Mutating a minibinder against a bacterial DRTGG domain-containing protein

The target is a bacterial DRTGG domain-containing protein: MKISEIKEILKGRMLCGEDRMDAVIVAGGAADLMEDVLAAAAKGCVLLTGVTTDHVIRTSKIVGVETIVIVRGKNPPKEFIEMAKSFEIPLMVTEYSLFVACGRLYMNGIRGLDGSW

The starting minibinder is: QSYFRFILRGLMRLAGKLRPSEAQRRRFRALEREFDRVYARLEAAGKSKALEARLDAILINYSELVYEVKAQQ

Backbone model:
């Protein structure tokens, strides 16, 4: 599934990374605590989160997250967006809640990493 | 900062579930030693974007090795 398809499914607004919309993701993960990001995210995944601290971006880069979706229509701080740009991680916002956003992606074929993490 | 140690400990737990080769074990240990050296410098400096960037690179390399080993199993 491409990032462009995720944007359409989630009715997302891109905040950065519009030049990477053809990038393909291999799994989905969701977390709202930093320790859970390590457990929920993996290389090449879409990360769905309501957390907008800059540790989210840095951890996402370290793990190899492909794109980040901020849920509940939150407006991330400017420095969060700037860090995502700097690390070249596509960033979008959806009005959907975390559960609904995950459900919409799941119904469209996205799966988690079957407990291997 | 404790953030960098938190991330390394998480990656080490993931690596502990794997069966790396002896060469890969040496690569993990080398990255852990480099982490400790750079982290000690960051603690002494208090704040340093350059040292934080070095810690980021070490953790990225560690993560990549974890996925390399996982793909082989």
């Amino acid at each position: 599934m491409k990032i462009s398809e995720i944007k359409e499914i989630l009715k997302g607004r891109m905040l950065c990374g519009e030049d990477r919309m053809d990038a393909v993701i291999v799994a989905g993960g969701a977390a709202d605590l930093m320790e859970d990001v390590l457990a929920a995210a993996a290389k090449g995944c879409v990360l769905l989160t309501g957390v907008t601290t800059d540790h989210v971006i840095r951890t996402s880069k370290i793990v190899g997250v492909e794109t980040i979706v901020i849920v509940r229509g939150k407006n991330p701080p400017k420095e969060f967006i700037e860090m995502a740009k700097s690390f070249e991680i596509p960033l979008m916002v959806t009005e959907y809640s975390l559960f609904v956003a995950c459900g919409r992606l799941y119904m469209n074929g996205i799966r988690g990493l079957d407990g291997s993490w | 900062q404790s953030y960098f140690r938190f991330i390394l400990r998480g990656l080490m737990r993931l690596a502990g579930k794997l069966r790396p080769s002896e060469a890969q074990r040496r690569r993990f240990r080398a990255l852990e030693r480099e982490f400790d050296r750079v982290y000690a410098r960051l603690e002494a400096a208090g704040k340093s974007k350059a040292l934080e960037a070095r810690l980021d690179a070490i953790l990225i390399n560690y993560s990549e090795l974890v996925y390399e080993v996982k793909a082989q199993q």

Every structure and outcome here is a computed prediction, with no binding measured in the laboratory.

1. Q: Do the binder mutations L14→R and Y67→H do anything to binding? A: Yes, they greatly strengthen predicted binding. In helix 1, L14 has no consistent partner, whereas R14 hydrogen-bonds to the backbone of target L38 and A41. Arginine's long, donor-rich side chain suits the carbonyls exposed where a helix ends. In helix 3, H67 keeps the tyrosine's contact with target K43 but loses A42, and binder F6 leaves target M34. R14 is the likelier source of the gain, although neither mutation is tested alone. This mutant becomes the working design.

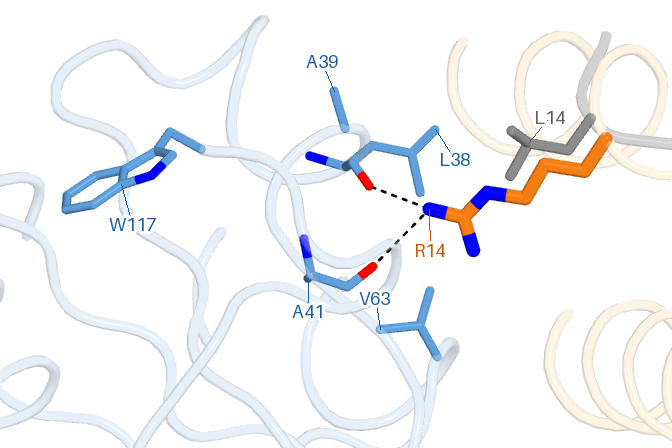
L14→R near target L38, A39, A41, V63 and W117, with the old side chain gray, the new one orange and target residues blue. Here and below, any dashes link polar atoms that lie close in one sampled model; the description keeps to bonds found in a majority of the models.

2. Q: Up, down or flat: binding after Y3→G and S63→D? A: Down, in the prediction. Y3, in helix 1, lies against target H55 and R58 and hydrogen-bonds to T59, while glycine offers only a backbone hydrogen bond to H55. S63, in helix 3, touches target I62 and bonds to its backbone, while aspartate merely grazes I62 and V63. Losing a ring and placing a charge beside nonpolar residues could both be costly. The working design stands.

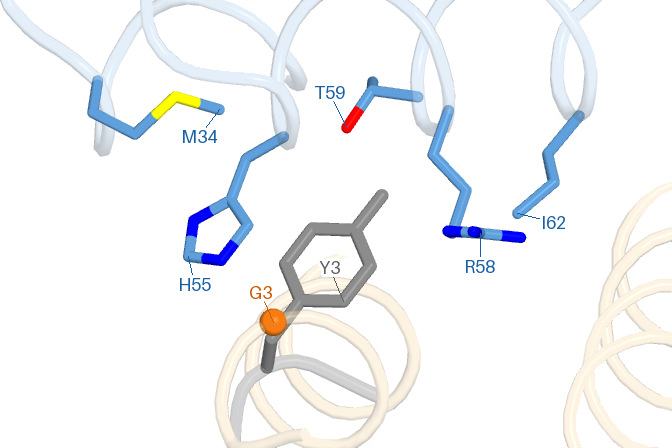
Y3→G beside target M34, H55, R58, T59 and I62.

3. Q: Suppose L11→M and E52→W are introduced. What happens to binding? A: It is predicted to weaken sharply. In the working design, L11 in helix 1 brushes target I62, and E52 in helix 3 forms a salt bridge with target R58. Tryptophan cannot supply that charge pairing, but the mutant cannot be placed reliably on the target, so the cause remains uncertain. Neither mutation is kept.

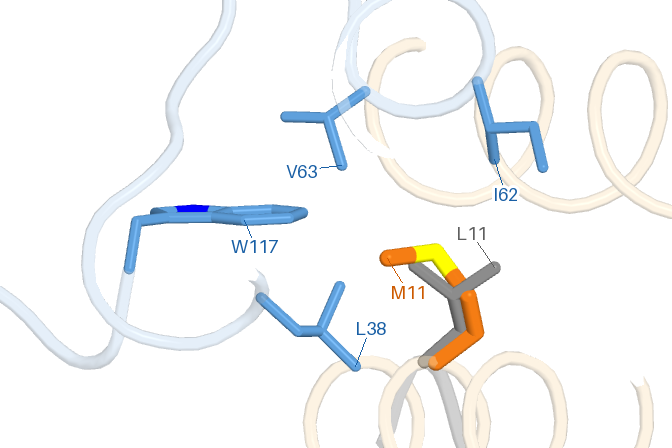
L11→M with target L38, I62, V63 and W117.

4. Q: Assess whether L11→Y with S63→I helps or harms binding. A: Modelled binding suffers badly. Both binder positions lie by target I62. Tyrosine adds a large ring at 11, and isoleucine replaces the hydrogen-bonding hydroxyl at 63 with a branched hydrocarbon. Crowding is plausible, though no trustworthy complex emerges to confirm it. The working design is unchanged.

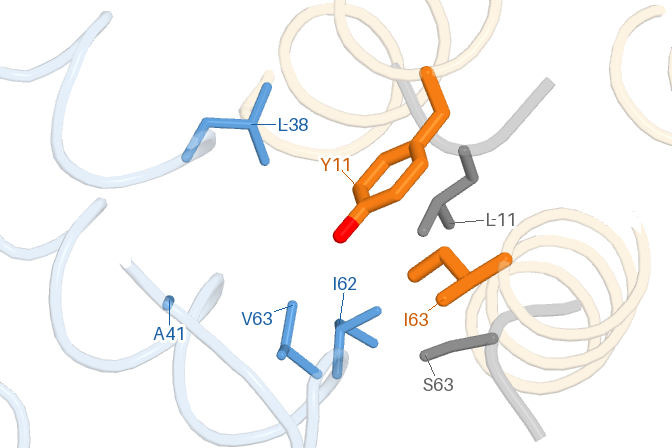
S63→I and L11→Y with target L38, A41, I62 and V63.

5. Q: Characterise the effect of Y3→Q and D56→W. A: Very unfavourable: computed binding falls steeply. D56, in helix 3, rests against target R58 and forms a salt bridge with it, while binder Y3 touches the same arginine. The mutations remove both an acid and a ring from those positions, which may undo the hold on R58. The new contacts cannot be determined with confidence, and both mutations are dropped.

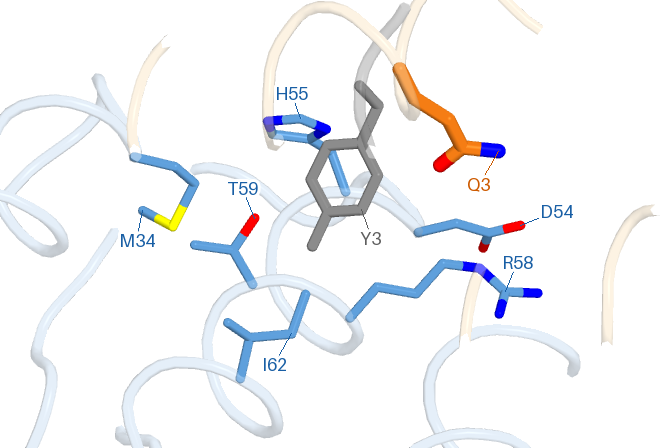
Y3→Q among target M34, D54, H55, R58, T59 and I62.

6. Q: Do F6→V and L11→F affect binding at all? A: Yes, predicted binding is much weaker. F6, in helix 1, leans on target E35, whereas the shorter valine only skims L38. F11 makes fuller contact than leucine, meeting target I62 and V63, but binder I7 loses target T59. The added contact may be too little to offset these losses, or the ring may disturb the helix's fit. The mutant is set aside.

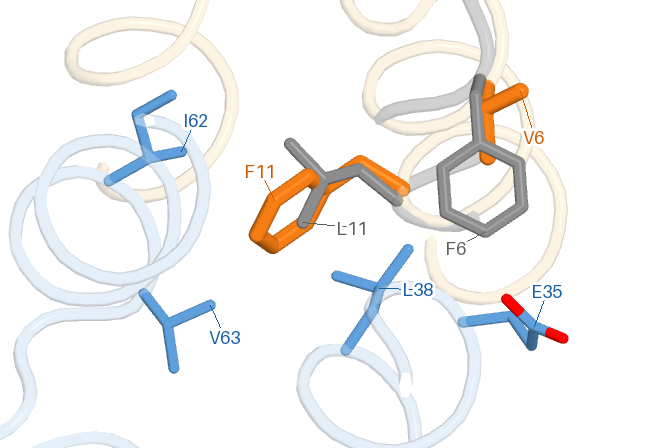
L11→F and F6→V with target E35, L38, I62 and V63.

7. Q: Is binding up, down or flat after F4→Y and I7→M? A: Up, by prediction. Both helix 1 positions keep their target partners: R58 for residue 4, and L38, T59 and I62 for residue 7. The contacts therefore do not explain the gain. Flexible methionine may fit this largely nonpolar patch better, and tyrosine offers a hydroxyl near the arginine. Both mutations enter the working design.

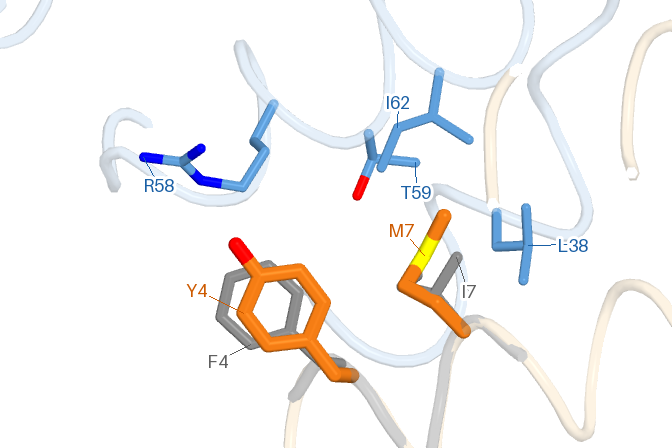
I7→M and F4→Y with target L38, R58, T59 and I62.

8. Q: Suppose the binder receives Y4→F and S63→M. How does binding respond? A: It is expected to weaken. Without its hydroxyl, ring 4 makes only glancing contact with target R58. M63 still lies against target I62 but lacks serine's hydrogen bond to that residue's backbone. Either loss could matter, and this pair cannot separate them. The working design retains Y4 and S63.

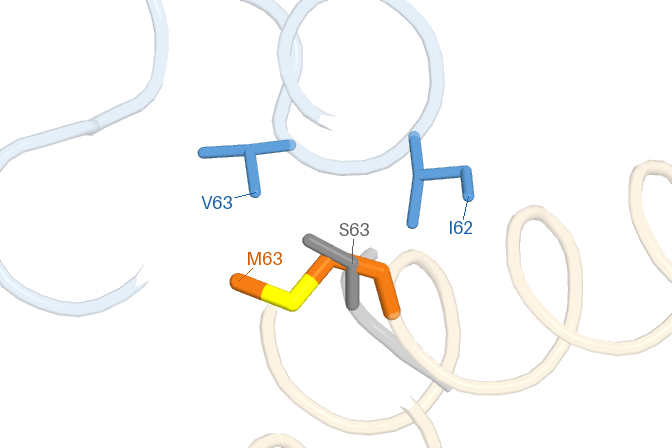
S63→M beside target I62 and V63.

9. Q: Assess whether F6→H with G10→M helps or harms binding. A: Neither, as predicted binding is about the same. F6 now contacts target E35 and L38, while histidine only brushes L38. One turn along helix 1, G10 lightly touches target L38, and methionine extends that faint contact to V63. The changes may each be minor, or they may cancel. Neither is carried forward.

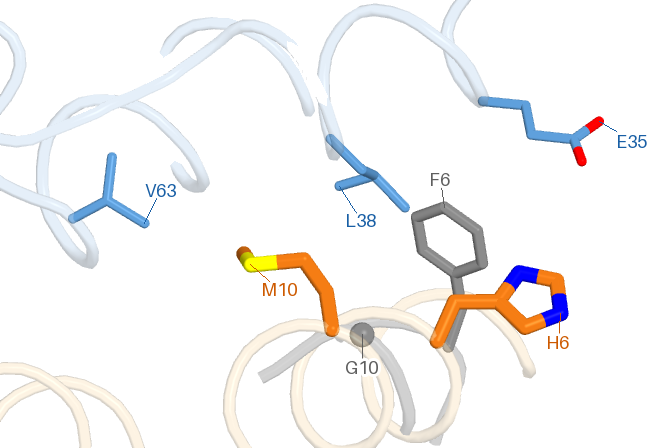
F6→H and G10→M with target E35, L38 and V63.

10. Q: Characterise the effect of L11→G and I60→V. A: Strongly unfavourable for modelled binding. L11 sits loosely by target L38, I62 and V63, and G11 loosely by E35 and L38. In helix 3, V60 still reaches target I62. However, the binder shifts: its Y3 loses the bond to the backbone of target T59, its M7 leaves T59, and its F6 leaves target L38 and meets M34. Glycine may loosen helix 1 or remove a spacer that sets its position, and the shorter valine may contribute. Both mutations are discarded.

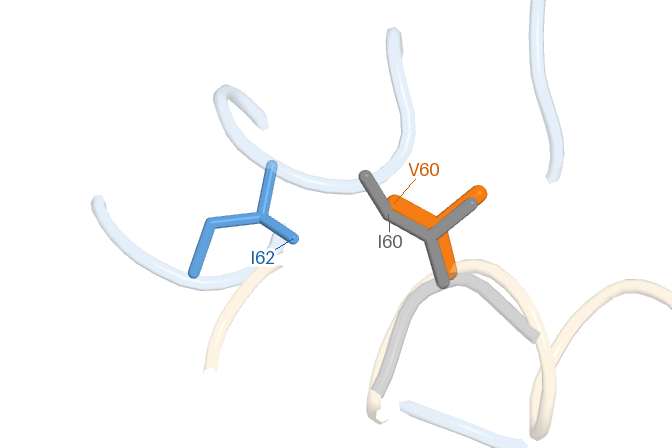
I60→V beside target I62, with the old binder laid onto the new pose.

11. Q: Do M12→R, S63→M and H67→Y do anything to binding? A: Yes, they strengthen it in the prediction. Y67 keeps histidine's contact with target K43 and adds hydrogen bonds to the backbone of target K43 and V63, presumably through its longer reach. M63 again touches target I62 without serine's hydrogen bond, so that bond appears dispensable here. Residue 12, in helix 1, has no regular target partner before or after. Y67 offers the clearest explanation but is not isolated. All three join the working design.

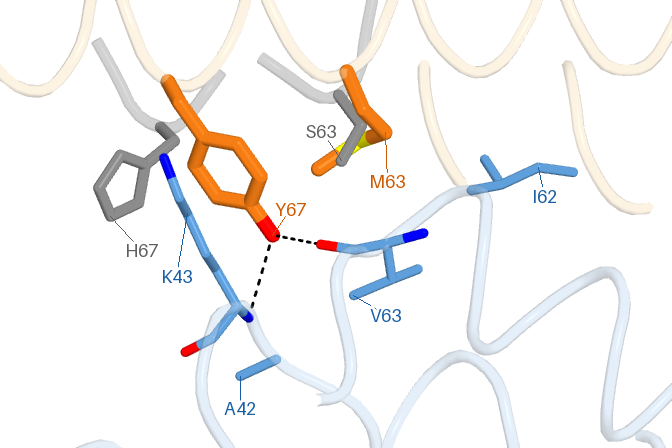
H67→Y and S63→M with target A42, K43, I62 and V63.

12. Q: Up, down or flat: binding after R14→E, L59→D and I60→V? A: Far down, as computed. Glutamate cannot donate the hydrogen bonds that R14 makes to the backbone of target L38 and A41. In helix 3, L59 and I60 cover target I62, with I60 also meeting K61, so a charge and a shorter side chain probably suit that surface poorly. This reasoning rests on the old contacts, because the mutant yields no dependable arrangement. The working design stays.

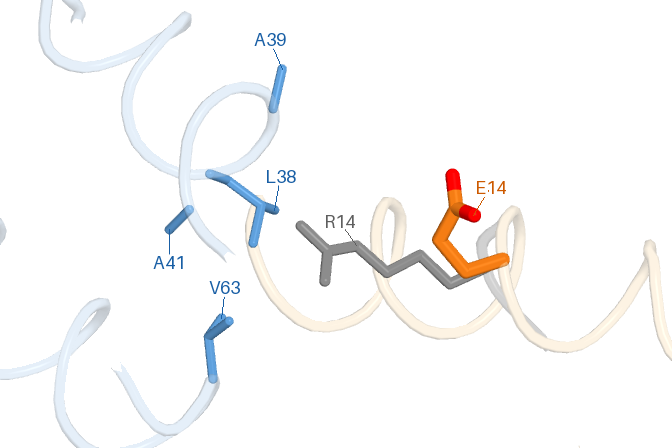
R14→E near target L38, A39, A41 and V63, with the mutant laid onto the earlier design's pose.

13. Q: Suppose helix 3 takes E52→D, D56→N and L59→Q. What becomes of binding? A: It is predicted to weaken greatly. N56 still touches target R58 but, being neutral, forms no salt bridge. Q59 sets a polar amide against target I62 in place of leucine. Residue 52 goes from marginal contact with target R58 to a hydrogen bond through its own backbone, and binder L11 gains contact with target I62. Matching charge and polarity seems to matter more than simply staying in touch. None of the mutations is retained.

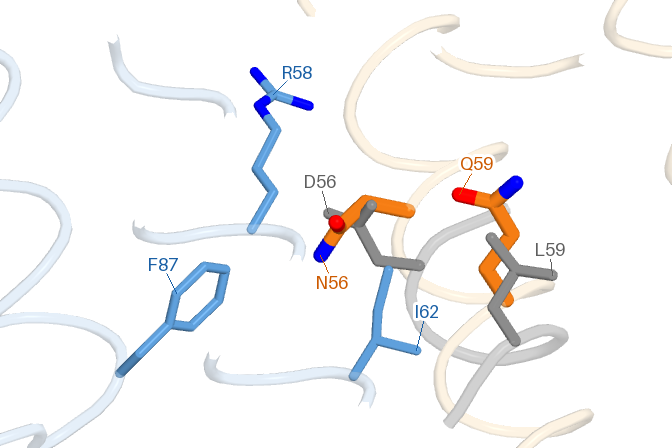
D56→N and L59→Q with target R58, I62 and F87.

14. Q: Assess whether Y3→Q, M7→I and K47→E help or harm binding. A: Neither, since modelled binding holds roughly steady. Q3 stays against target H55 and R58, hydrogen-bonding to R58 instead of T59. I7 keeps target I62 and trades L38 and T59 for R58, while binder D56 gains target F87. Loop residue 47 makes no lasting contact in either form. Glutamine's acceptability here suggests that D56→W is the larger problem in mutant 5, though the backgrounds differ. The working design remains as it is.

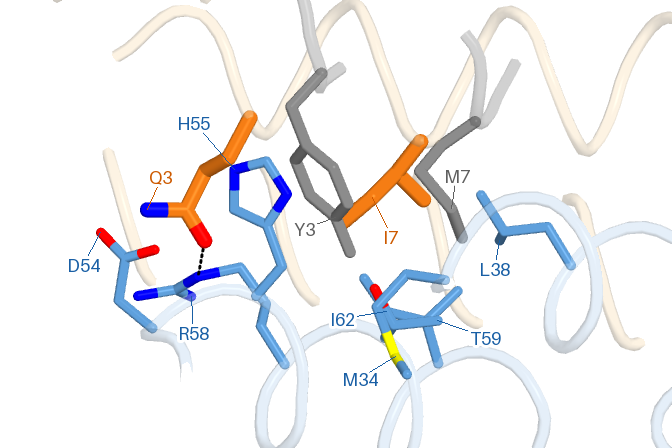
Y3→Q and M7→I with target M34, L38, D54, H55, R58, T59 and I62.

15. Q: Characterise the effect of Y3→L and Y4→D. A: Highly unfavourable: predicted binding drops a long way. L3 retains target H55 but loses R58 and the hydrogen bonds to T59. Y4 hydrogen-bonds to target R58 in the working design, whereas D4 finds no stable partner, perhaps being too short to use its complementary charge. A new salt bridge from binder K70 to target D114 apparently cannot compensate. Both tyrosines stay.

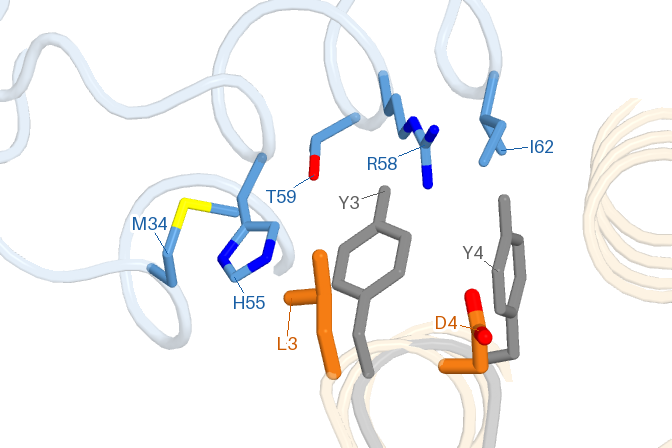
Y3→L and Y4→D with target M34, H55, R58, T59 and I62.

16. Q: Do F6→V and L59→I change binding at all? A: Yes, they severely weaken computed binding. F6 spans target E35 and L38, and L59 rests on target I62. Both replacements are nonpolar but branch close to the backbone, which alters their reach and makes them less suited to a helix. Shape may thus be the problem, although the mutant's placement is too uncertain to show it. Neither mutation is adopted.

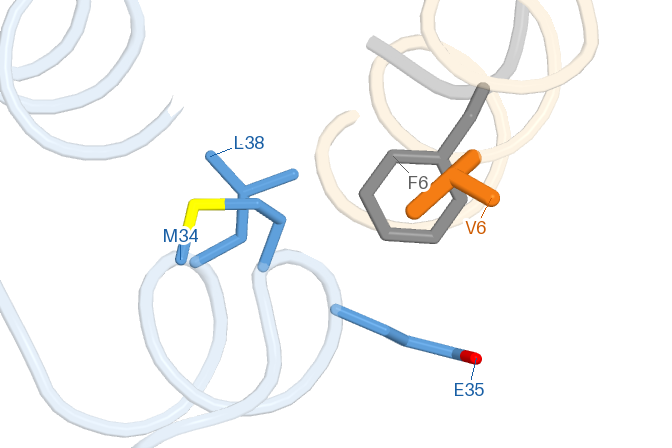
F6→V beside target M34, E35 and L38.

The best design overall is mutant 11, predicted to bind far better than the start. It carries F4→Y, I7→M, M12→R, L14→R and S63→M, with position 67 back to tyrosine, and its interface is modelled with confidence.

Its sequence is: QSYYRFMLRGLRRRAGKLRPSEAQRRRFRALEREFDRVYARLEAAGKSKALEARLDAILINYMELVYEVKAQQ

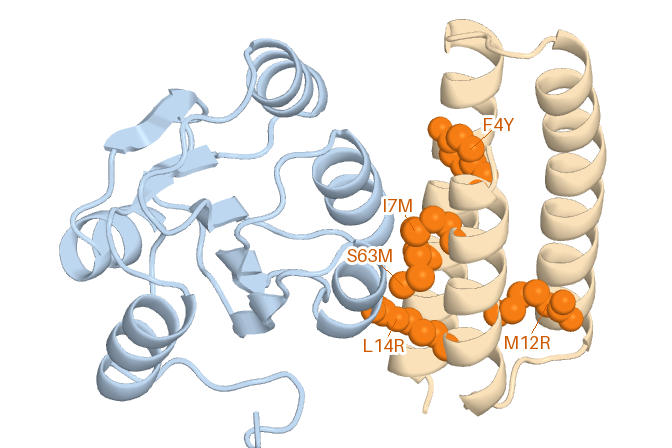
The final complex, with the target pale blue, the binder pale orange and side chains that differ from the start as orange spheres.

The predictions favour a nonpolar centre over target L38 and I62, supplied by binder F6, M7 and L11 in helix 1 and L59, I60 and M63 in helix 3. On one flank, they favour surrounding target R58 with an acid at binder position 56, a tyrosine at 4, and a side chain at 3 that can both pack and hydrogen-bond, such as tyrosine or perhaps glutamine. On the other, they favour long hydrogen-bond donors: binder R14 reaches the backbone of target L38 and A41, and binder Y67 that of target K43 and V63.

The predictions disfavour mutants that remove the binder's charge at 56, reverse it at 14, put glycine or leucine at 3 or aspartate at 4, or shorten 6 or 60 to valine. Every mutant replacing binder L11 or L59 fares far worse, even though L11 makes only modest contact. Position 63 accommodates serine or methionine, while aspartate and isoleucine appear only in poorer mutants. Because all these mutations come in combinations, the cautions are firmer for the combinations than for any single residue.